# A two-helix minibinder against bacterial QueD

QueD is a bacterial enzyme of queuosine biosynthesis. The target sequence, possibly a single domain of the protein, was: MSDATIFVRFTFAGFHRWAGAPAGRSYLADRHRHLFHVEVRMQVAHDDREVEFHDLQDEARVIFEAFSVNGHFGSHSCEMLGRELGSALVEHYQRPVSVIVSEDGECGAQVEVAPA

The site was a largely helical surface where nonpolar side chains lay among acidic ones, bordered by a loop. It was addressed with a 66-residue minibinder built from two helices.

Starting design: MRTLKHINDTFDIALGIMVRFLYANLEDADSGEEIEQVVKDFEEDLKKLEKRHKERKENLLKRLRQ

Structure prediction before any mutation:
């Protein structure tokens, strides 16, 4: 493996903790929505574009979105989301992955996941 | 076929996650109305996933033709 690490970033507009909205009103649900900022870091085998950035970004986005139900992440913490995404990517690439999940770019969690 | 394998593996992983949440949400549902909503949400999310999957395969074909 090279000592180089690539990274990709994306955002996803989602909702965290739906139940606060009385009578199911969507405008009350907006008070609990977040713009999630997701970053994935991955070591590469060599420096000549071994992993294409946009492929990794797109894969990570598809997987991250799958943890939502109609845009709602329920009670999942940033730590849980980061671990789930990281674990899925490690299964995919069989190498260590670092994932940062933040709410609104202001606070969040970083999770390191490695192959078993 | 590394890129095709990655596209298909991503779909399989995402679908597996969605099915896991479907079962968990059905277990937590307390009424027929809640069950119907859980299934409806899953169907909508599945349609989005299938559309994204088709688009990702189409984009691969475009890159191979260039």
């Amino acid at each position: 493996m090279s000592d180089a690490t690539i990274f990709v970033r994306f955002t996803f507009a989602g909702f965290h903790r739906w139940a606060g909205a009385p009578a199911g009103r969507s405008y009350l649900a907006d008070r609990h929505r977040h713009l999630f900022h997701v970053e994935v870091r991955m070591q590469v085998a060599h420096d000549d574009r071994e992993v294409e950035f946009h492929d990794l970004q797109d894969e990570a986005r598809v997987i991250f979105e799958a943890f939502s139900v109609n845009g709602h992440f329920g009670s999942h913490s940033c730590e849980m989301l980061g671990r789930e995404l990281g674990s899925a990517l490690v299964e995919h690439y069989q190498r260590p992955v670092s994932v940062i999940v933040s709410e609104d770019g202001e606070c969040g969690a970083q999770v390191e996941v490695a192959p078993a | 076929m590394r890129t095709l394998k990655h596209i298909n593996d991503t779909f399989d992983i995402a679908l597996g996650i969605m099915v896991r949440f479907l079962y968990a949400n059905l277990e937590d549902a307390d009424s027929g109305e809640e069950i119907e909503q859980v299934v409806k949400d899953f169907e909508e999310d599945l349609k989005k996933l299938e559309k994204r999957h088709k688009e990702r395969k189409e984009n691969l074909l475009k890159r191979l033709r260039q």

All structures and binding effects described here were computed by a model, not measured. A script chose the substitutions, always in the binder, and each variant was built on and compared with the running best, initially the starting design.

## The helical contact surface

In R2K+A14R+D45N, the binder's R2 had no steady partner, A14 grazed the target's V62 and A66, and D45 hydrogen-bonded to the backbone of target N70. Predicted affinity was far lower, and the model could not place the binder reliably. Arginine may have been too large for position 14, although its effect was not isolated.

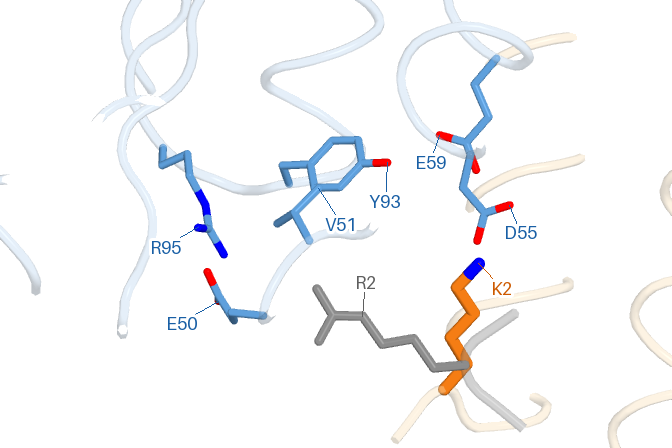
R2K near target D55 and E59, with the old side chain in gray, the new one in orange and target residues in blue. Throughout, dashed lines are the polar contacts of just the one model drawn; a bond that most other predictions lack is treated as absent in the text.

A14Y+F21I+R52N+R63T altered the same alanine and several established contacts: F21 lay against target F67, R52 touched target V62 and paired with E65, and R63 formed a salt bridge with target D55. The variant ranked far worse and had no dependable binding mode. Crowding at position 14 and the loss of positive charge were both plausible causes.

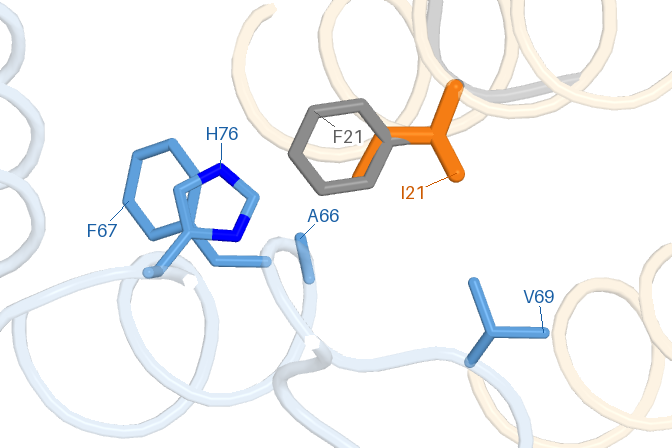
F21I near target A66, F67 and V69, with the variant laid onto the earlier design's pose.

T10Y+R52K replaced a threonine seated against the target's E59, V62 and I63, along with the arginine paired with target E65. This was predicted to be severely damaging, and the binder's position became uncertain. Since lysine preserved the charge, the bulk of tyrosine was the more obvious suspect.

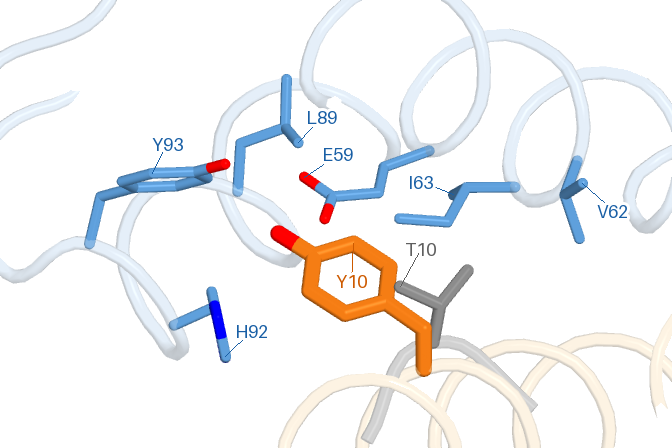
T10Y among target E59, V62, I63 and H92.

R2K+H6F+A14G+I17W changed the unengaged R2, the lightly touching A14, an H6 that skimmed target E59, H92 and Y93, and an I17 that rested on target A66 and F67. It ranked worse, without a trustworthy pose. The larger rings may have fitted poorly, and glycine tends to destabilize helices.

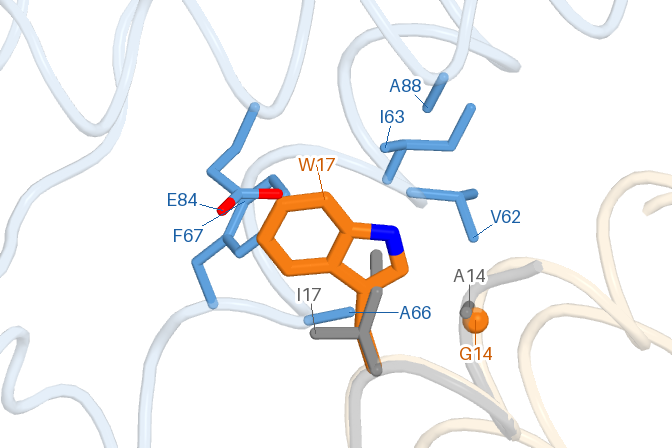
I17W and A14G near target V62, I63, A66 and F67, with the variant laid onto the earlier design's pose.

On helix 2, K48Y+R56N removed a lysine that brushed target N70 and an arginine salt-bridged to target D58. Predicted affinity fell, and the placement was unreliable. Losing positive charge opposite an acidic surface offered a likely explanation.

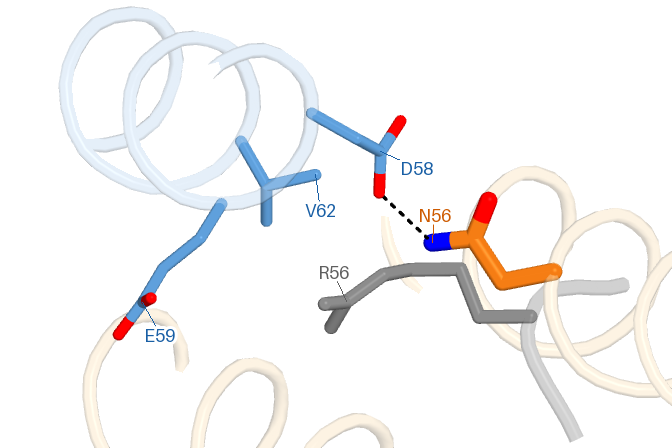
R56N beside target D58, E59 and V62.

T10Q+I13M+I17W ran along helix 1, where T10 met target E59, V62 and I63, I13 met target I63 and H92, and I17 met target A66 and F67. The variant ranked much worse and could not be docked with confidence. Longer side chains had replaced compact, branched ones, possibly spoiling a close fit.

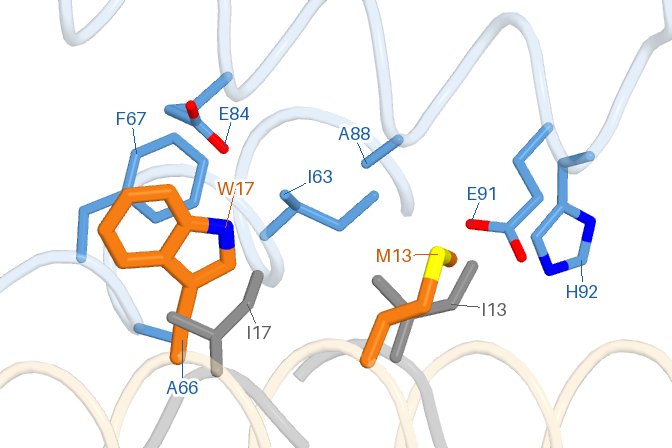
I17W and I13M facing target I63, A66, F67 and H92.

## The rim of the site

A14G+R20K+E44D+R63K was chemically conservative. The binder's R20 and R63 had formed salt bridges with target E84 and D55, respectively, while A14 and E44 had touched the target only lightly. The combination was predicted to be damaging. Neither lysine held a steady contact, although the binder's D41 gained a hydrogen bond to target N70. Charge alone may not have replaced arginine's reach and broad hydrogen-bonding group.

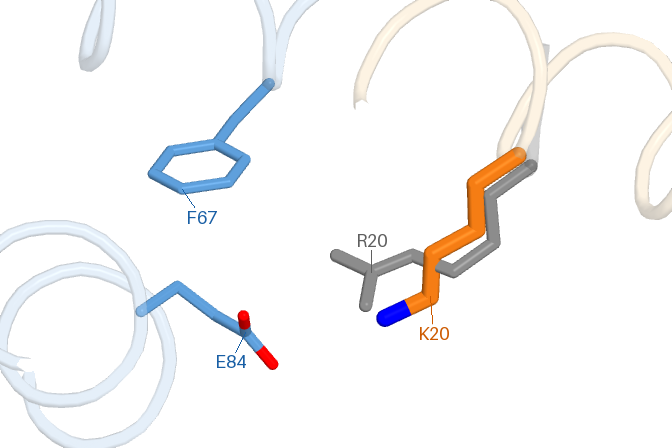
R20K near target F67 and E84.

I7V+F21N shortened an isoleucine with no steady target contact and replaced the ring lying on target F67. Predicted affinity was higher, and this variant became the running best. V7 remained unengaged, N21 only grazed target A66 and F67, and the binder's R20 lost its salt bridge to target E84. These contacts did not explain the gain.

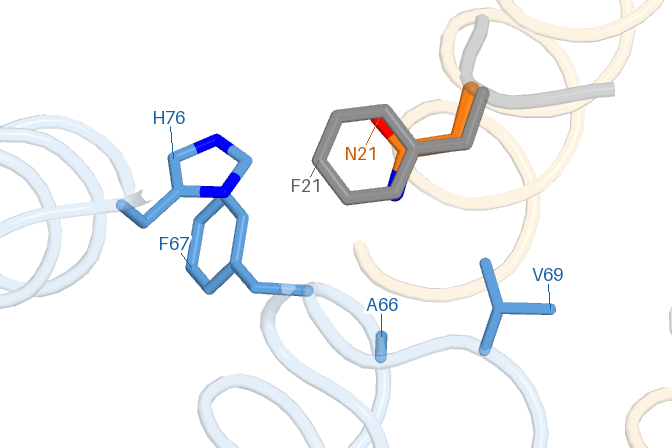
F21N beside target A66, F67 and V69.

R2K+A14V followed. In the running best, R2 formed a salt bridge with target D55, while A14 still just reached target V62 and A66. The variant ranked far worse. K2 kept the bridge and added a backbone hydrogen bond, R20 regained target E84, and V14 pressed against target V62, I63 and A66. However, the binder's T10 lost target V62 and its M18 lost target A66, suggesting that valine had wedged the helices apart.

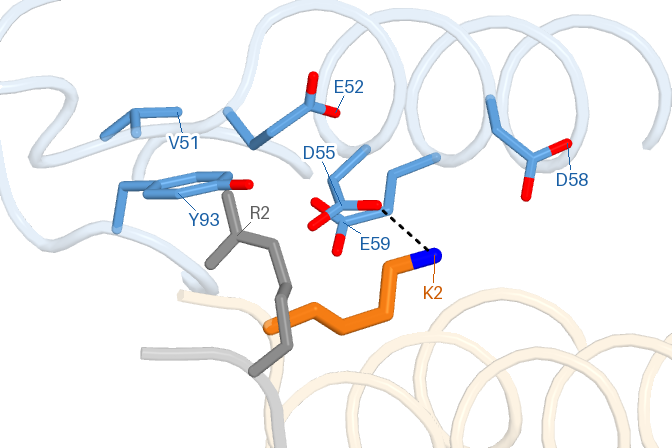
R2K near target D55, D58 and E59.

A14T+D41P altered that alanine again, together with an aspartate resting on target V69. Predicted affinity dropped sharply, and no reliable complex emerged. Threonine may have crowded the interface as valine appeared to, while proline could have distorted helix 2.

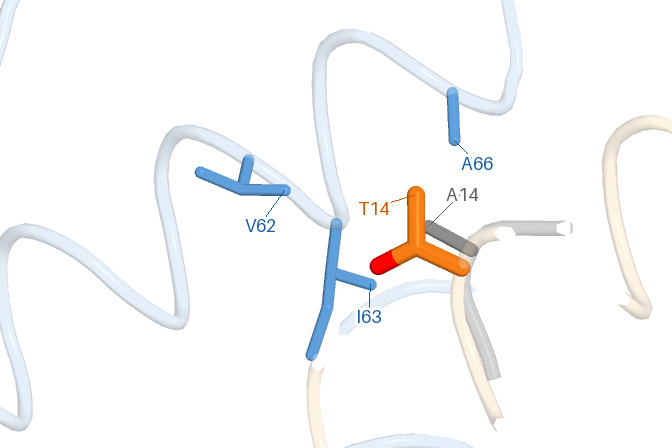
A14T opposite target V62, I63 and A66.

R2Q+T10V+D41Y changed the residues contacting target D55, the target's E59, V62 and I63 patch, and target V69, respectively. It was predicted to be advantageous and was carried forward. Q2 stayed against target D55 and hydrogen-bonded to E59, V10 added target H92 to threonine's contacts, and Y41 spread across target Y27, V69 and N70. Valine probably suited the partly nonpolar patch by keeping threonine's shape without its hydroxyl, but the credit could not be divided.

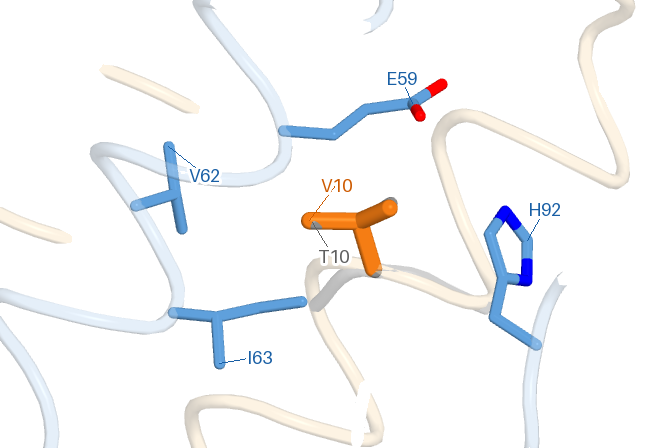
T10V among target E59, V62, I63 and H92.

H6S+E44D shortened a histidine now lying against target H92 and a glutamate that skimmed target N70. The pair ranked better and became the running best. S6 hydrogen-bonded to target H92, the binder's I13 gained contact with target E91, and D44 had no steady partner. A small polar residue at position 6 may have let helix 1 settle more closely.

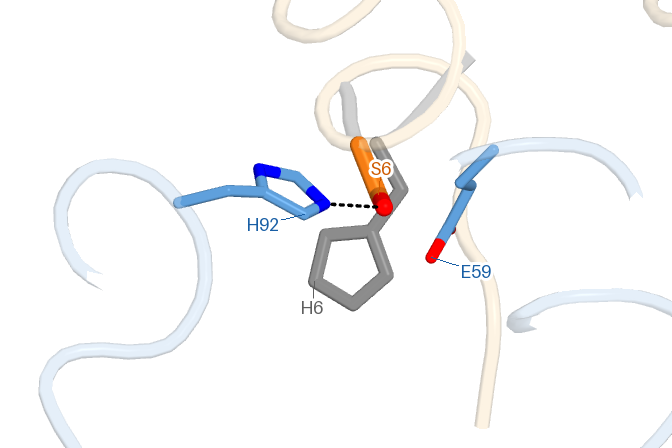
H6S beside target E59 and H92.

## The nonpolar patch and adjoining loop

I13Y+R63Y exchanged the isoleucine contacting target I63, E91 and H92, and the arginine paired with target D55. Predicted affinity was lower. Y13 touched target I63 and A88, whereas Y63 found no steady partner. New contacts appeared elsewhere, but the binder's S6 lost its hydrogen bond to target H92, R56 lost target D58, and R52 approached the like-charged target R61. The polar network seemed to have been disturbed on both helices.

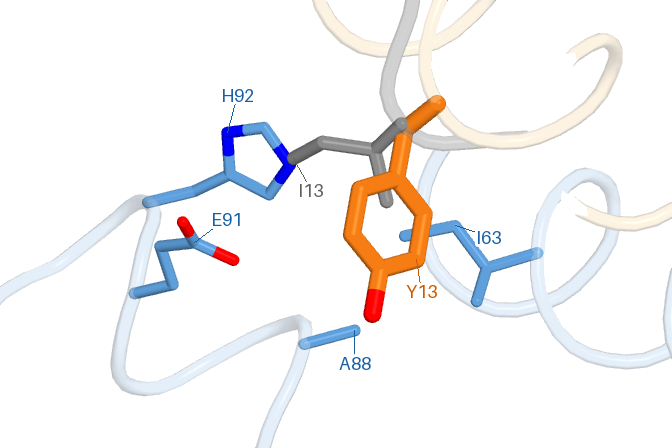
I13Y among target I63, A88, E91 and H92.

I13N+I17V+D45Q+R52V replaced both central isoleucines, which covered target I63, A66, F67, E91 and H92, as well as the partners of the target's N70 backbone and E65. The variant ranked far worse, and its pose shifted. N13 hydrogen-bonded to target E59 and the A88 backbone, V17 moved onto target I63, Q45 only brushed target E65, and V52 was disengaged. The binder's V10 also left target V62 and I63. New hydrogen bonds apparently could not compensate for the lost packing and charge pairing.

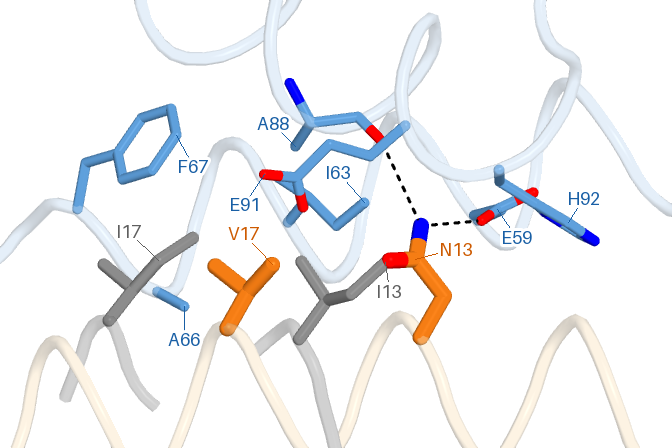
I13N and I17V near target E59, I63, A66, F67 and H92.

In A14N+R20E+N21F, the original residues all made light contacts: A14 with target V62 and A66, R20 with target F67 and E84, and N21 with target A66, F67 and V69. The set was predicted to be strongly damaging. The binder adopted a different pose, with N14 bonded to the target backbone at A66 and F67, E20 bonded to target S75, and F21 against target W18, V69 and H72. Crowding at position 14 or repulsion between E20 and target E84 may have disfavored the original arrangement.

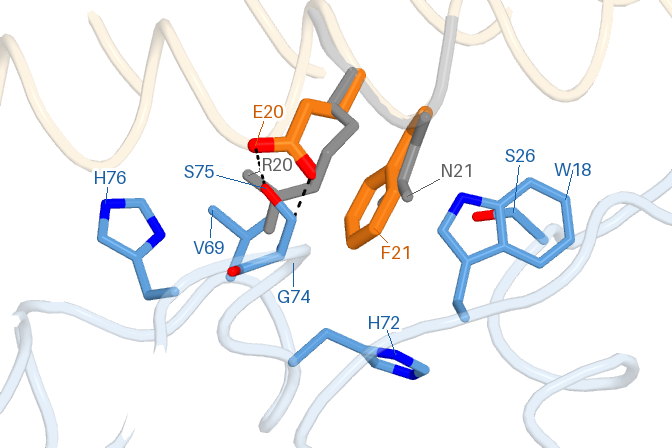
N21F and R20E near target W18, V69, H72 and S75, with the old binder laid onto the new pose.

I17E+D45L placed a charge where isoleucine had covered target A66 and F67, and removed the carboxylate bonded to the target's N70 backbone. Predicted affinity was much lower, with the binding mode unresolved. Each substitution plausibly mismatched its surroundings, since glutamate is costly to bury and a leucine side chain cannot hydrogen-bond.

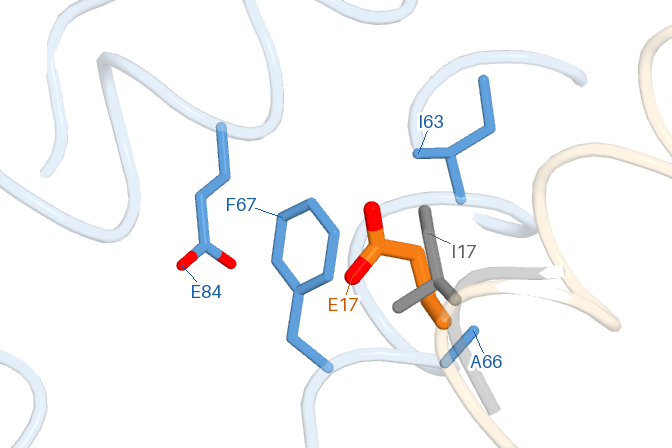
I17E near target I63, A66, F67 and E84.

## The acidic flank and the region around target A66

R52A+R63H removed the arginines paired with target E65 and D55. The variant ranked worse. A52 kept only a faint contact with target V62, H63 had no steady partner, and the binder's unchanged R56 lost its bridge to target D58. The arginines may therefore have held this stretch of helix 2 in place collectively.

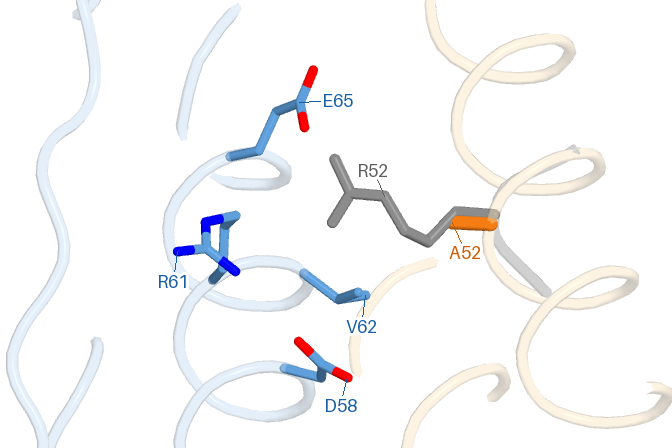
R52A facing target D58, R61, V62 and E65.

M18F+R63T replaced the methionine resting on target A66 and, again, the partner of target D55. A large fall in predicted affinity followed. F18 scarcely reached target A66 and T63 was unengaged, although the binder's F42 gained contact with target V69. The missing salt bridge probably contributed, and the rigid ring may have fitted less well than an aliphatic chain.

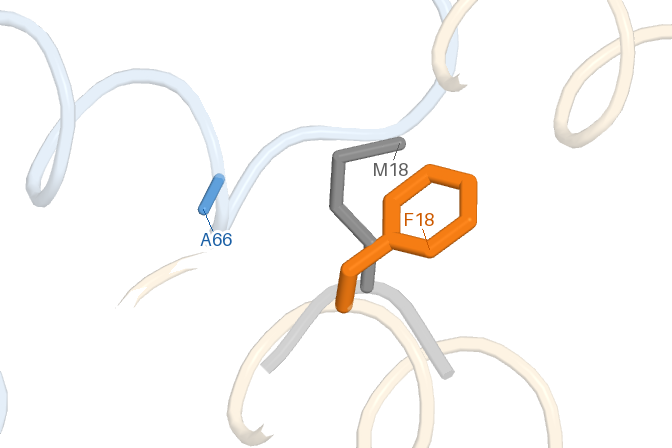
M18F beside target A66.

M18L+V38A+Y41D+K48R changed that methionine, a valine without steady target contact, the tyrosine spanning target Y27, V69 and N70, and a lysine grazing target E65. It ranked better and became the running best. L18 retained target A66, A38 remained unengaged, and the restored D41 touched target V69 and hydrogen-bonded to N70. R48 formed a salt bridge with target E65 and also bonded to N70, while the binder's N21 gained hydrogen bonds to the target backbone at A66 and S68. This richer polar network was a likely source of the gain, though no substitution was tested alone.

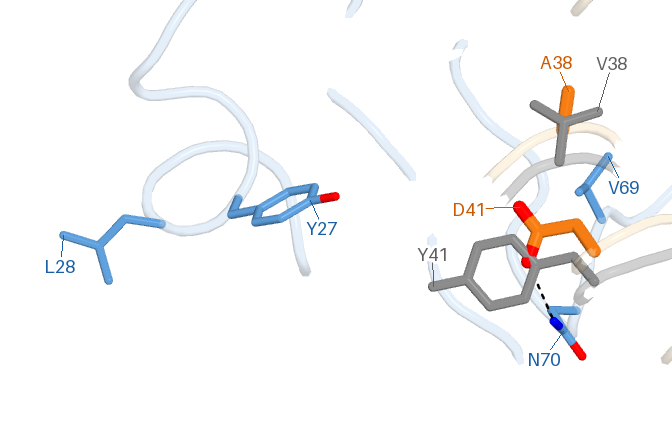
Y41D and V38A near target Y27, L28, V69 and N70.

## The assembled interface

This last variant was the best overall. It ranked far better than the starting design, had a confidently predicted interface, and carried R2Q+H6S+I7V+T10V+M18L+F21N+V38A+E44D+K48R.

Final design: MQTLKSVNDVFDIALGILVRNLYANLEDADSGEEIEQAVKDFEDDLKRLEKRHKERKENLLKRLRQ

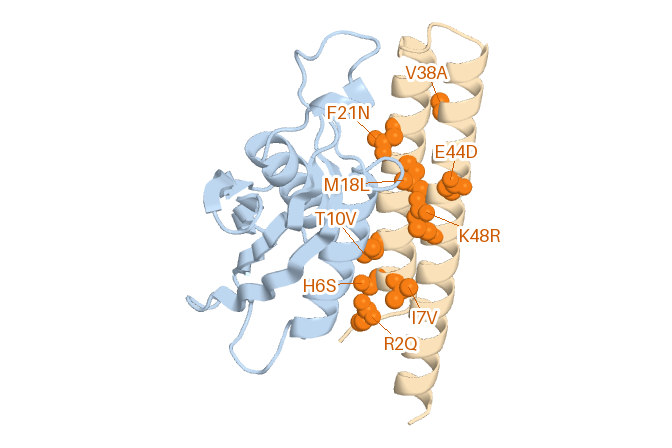
The whole final complex, with the target in pale blue, the binder in pale orange and side chains that differ from the start as orange spheres.

Because substitutions always came in groups, preferences at single positions remained inferences. At the center, the predictions favored compact aliphatic residues on helix 1: V10, I13, I17 and L18, covering the target's V62, I63, A66, F67 and H92. Alanine appeared to suit the tight space at binder position 14, as every variant replacing it ranked worse.

Around this core, the predictions favored neutral polar residues on helix 1, with Q2 and S6 reaching target E59 and H92, and N21 bonding to the target backbone. The binder's D41, D44 and D45 hydrogen-bonded to target N70 in the final model. Arginines suited the acidic flanks, where binder R20 paired with target E84, R48 with target E65, R52 and R56 with target D58, and R63 with target D55.

The predictions argued against aromatic bulk at binder positions 6, 10, 13, 17 and 18, anything larger than alanine at 14, and polar or charged residues at 13 and 17. They also favored keeping D45 and the interface arginines, even over close chemical relatives.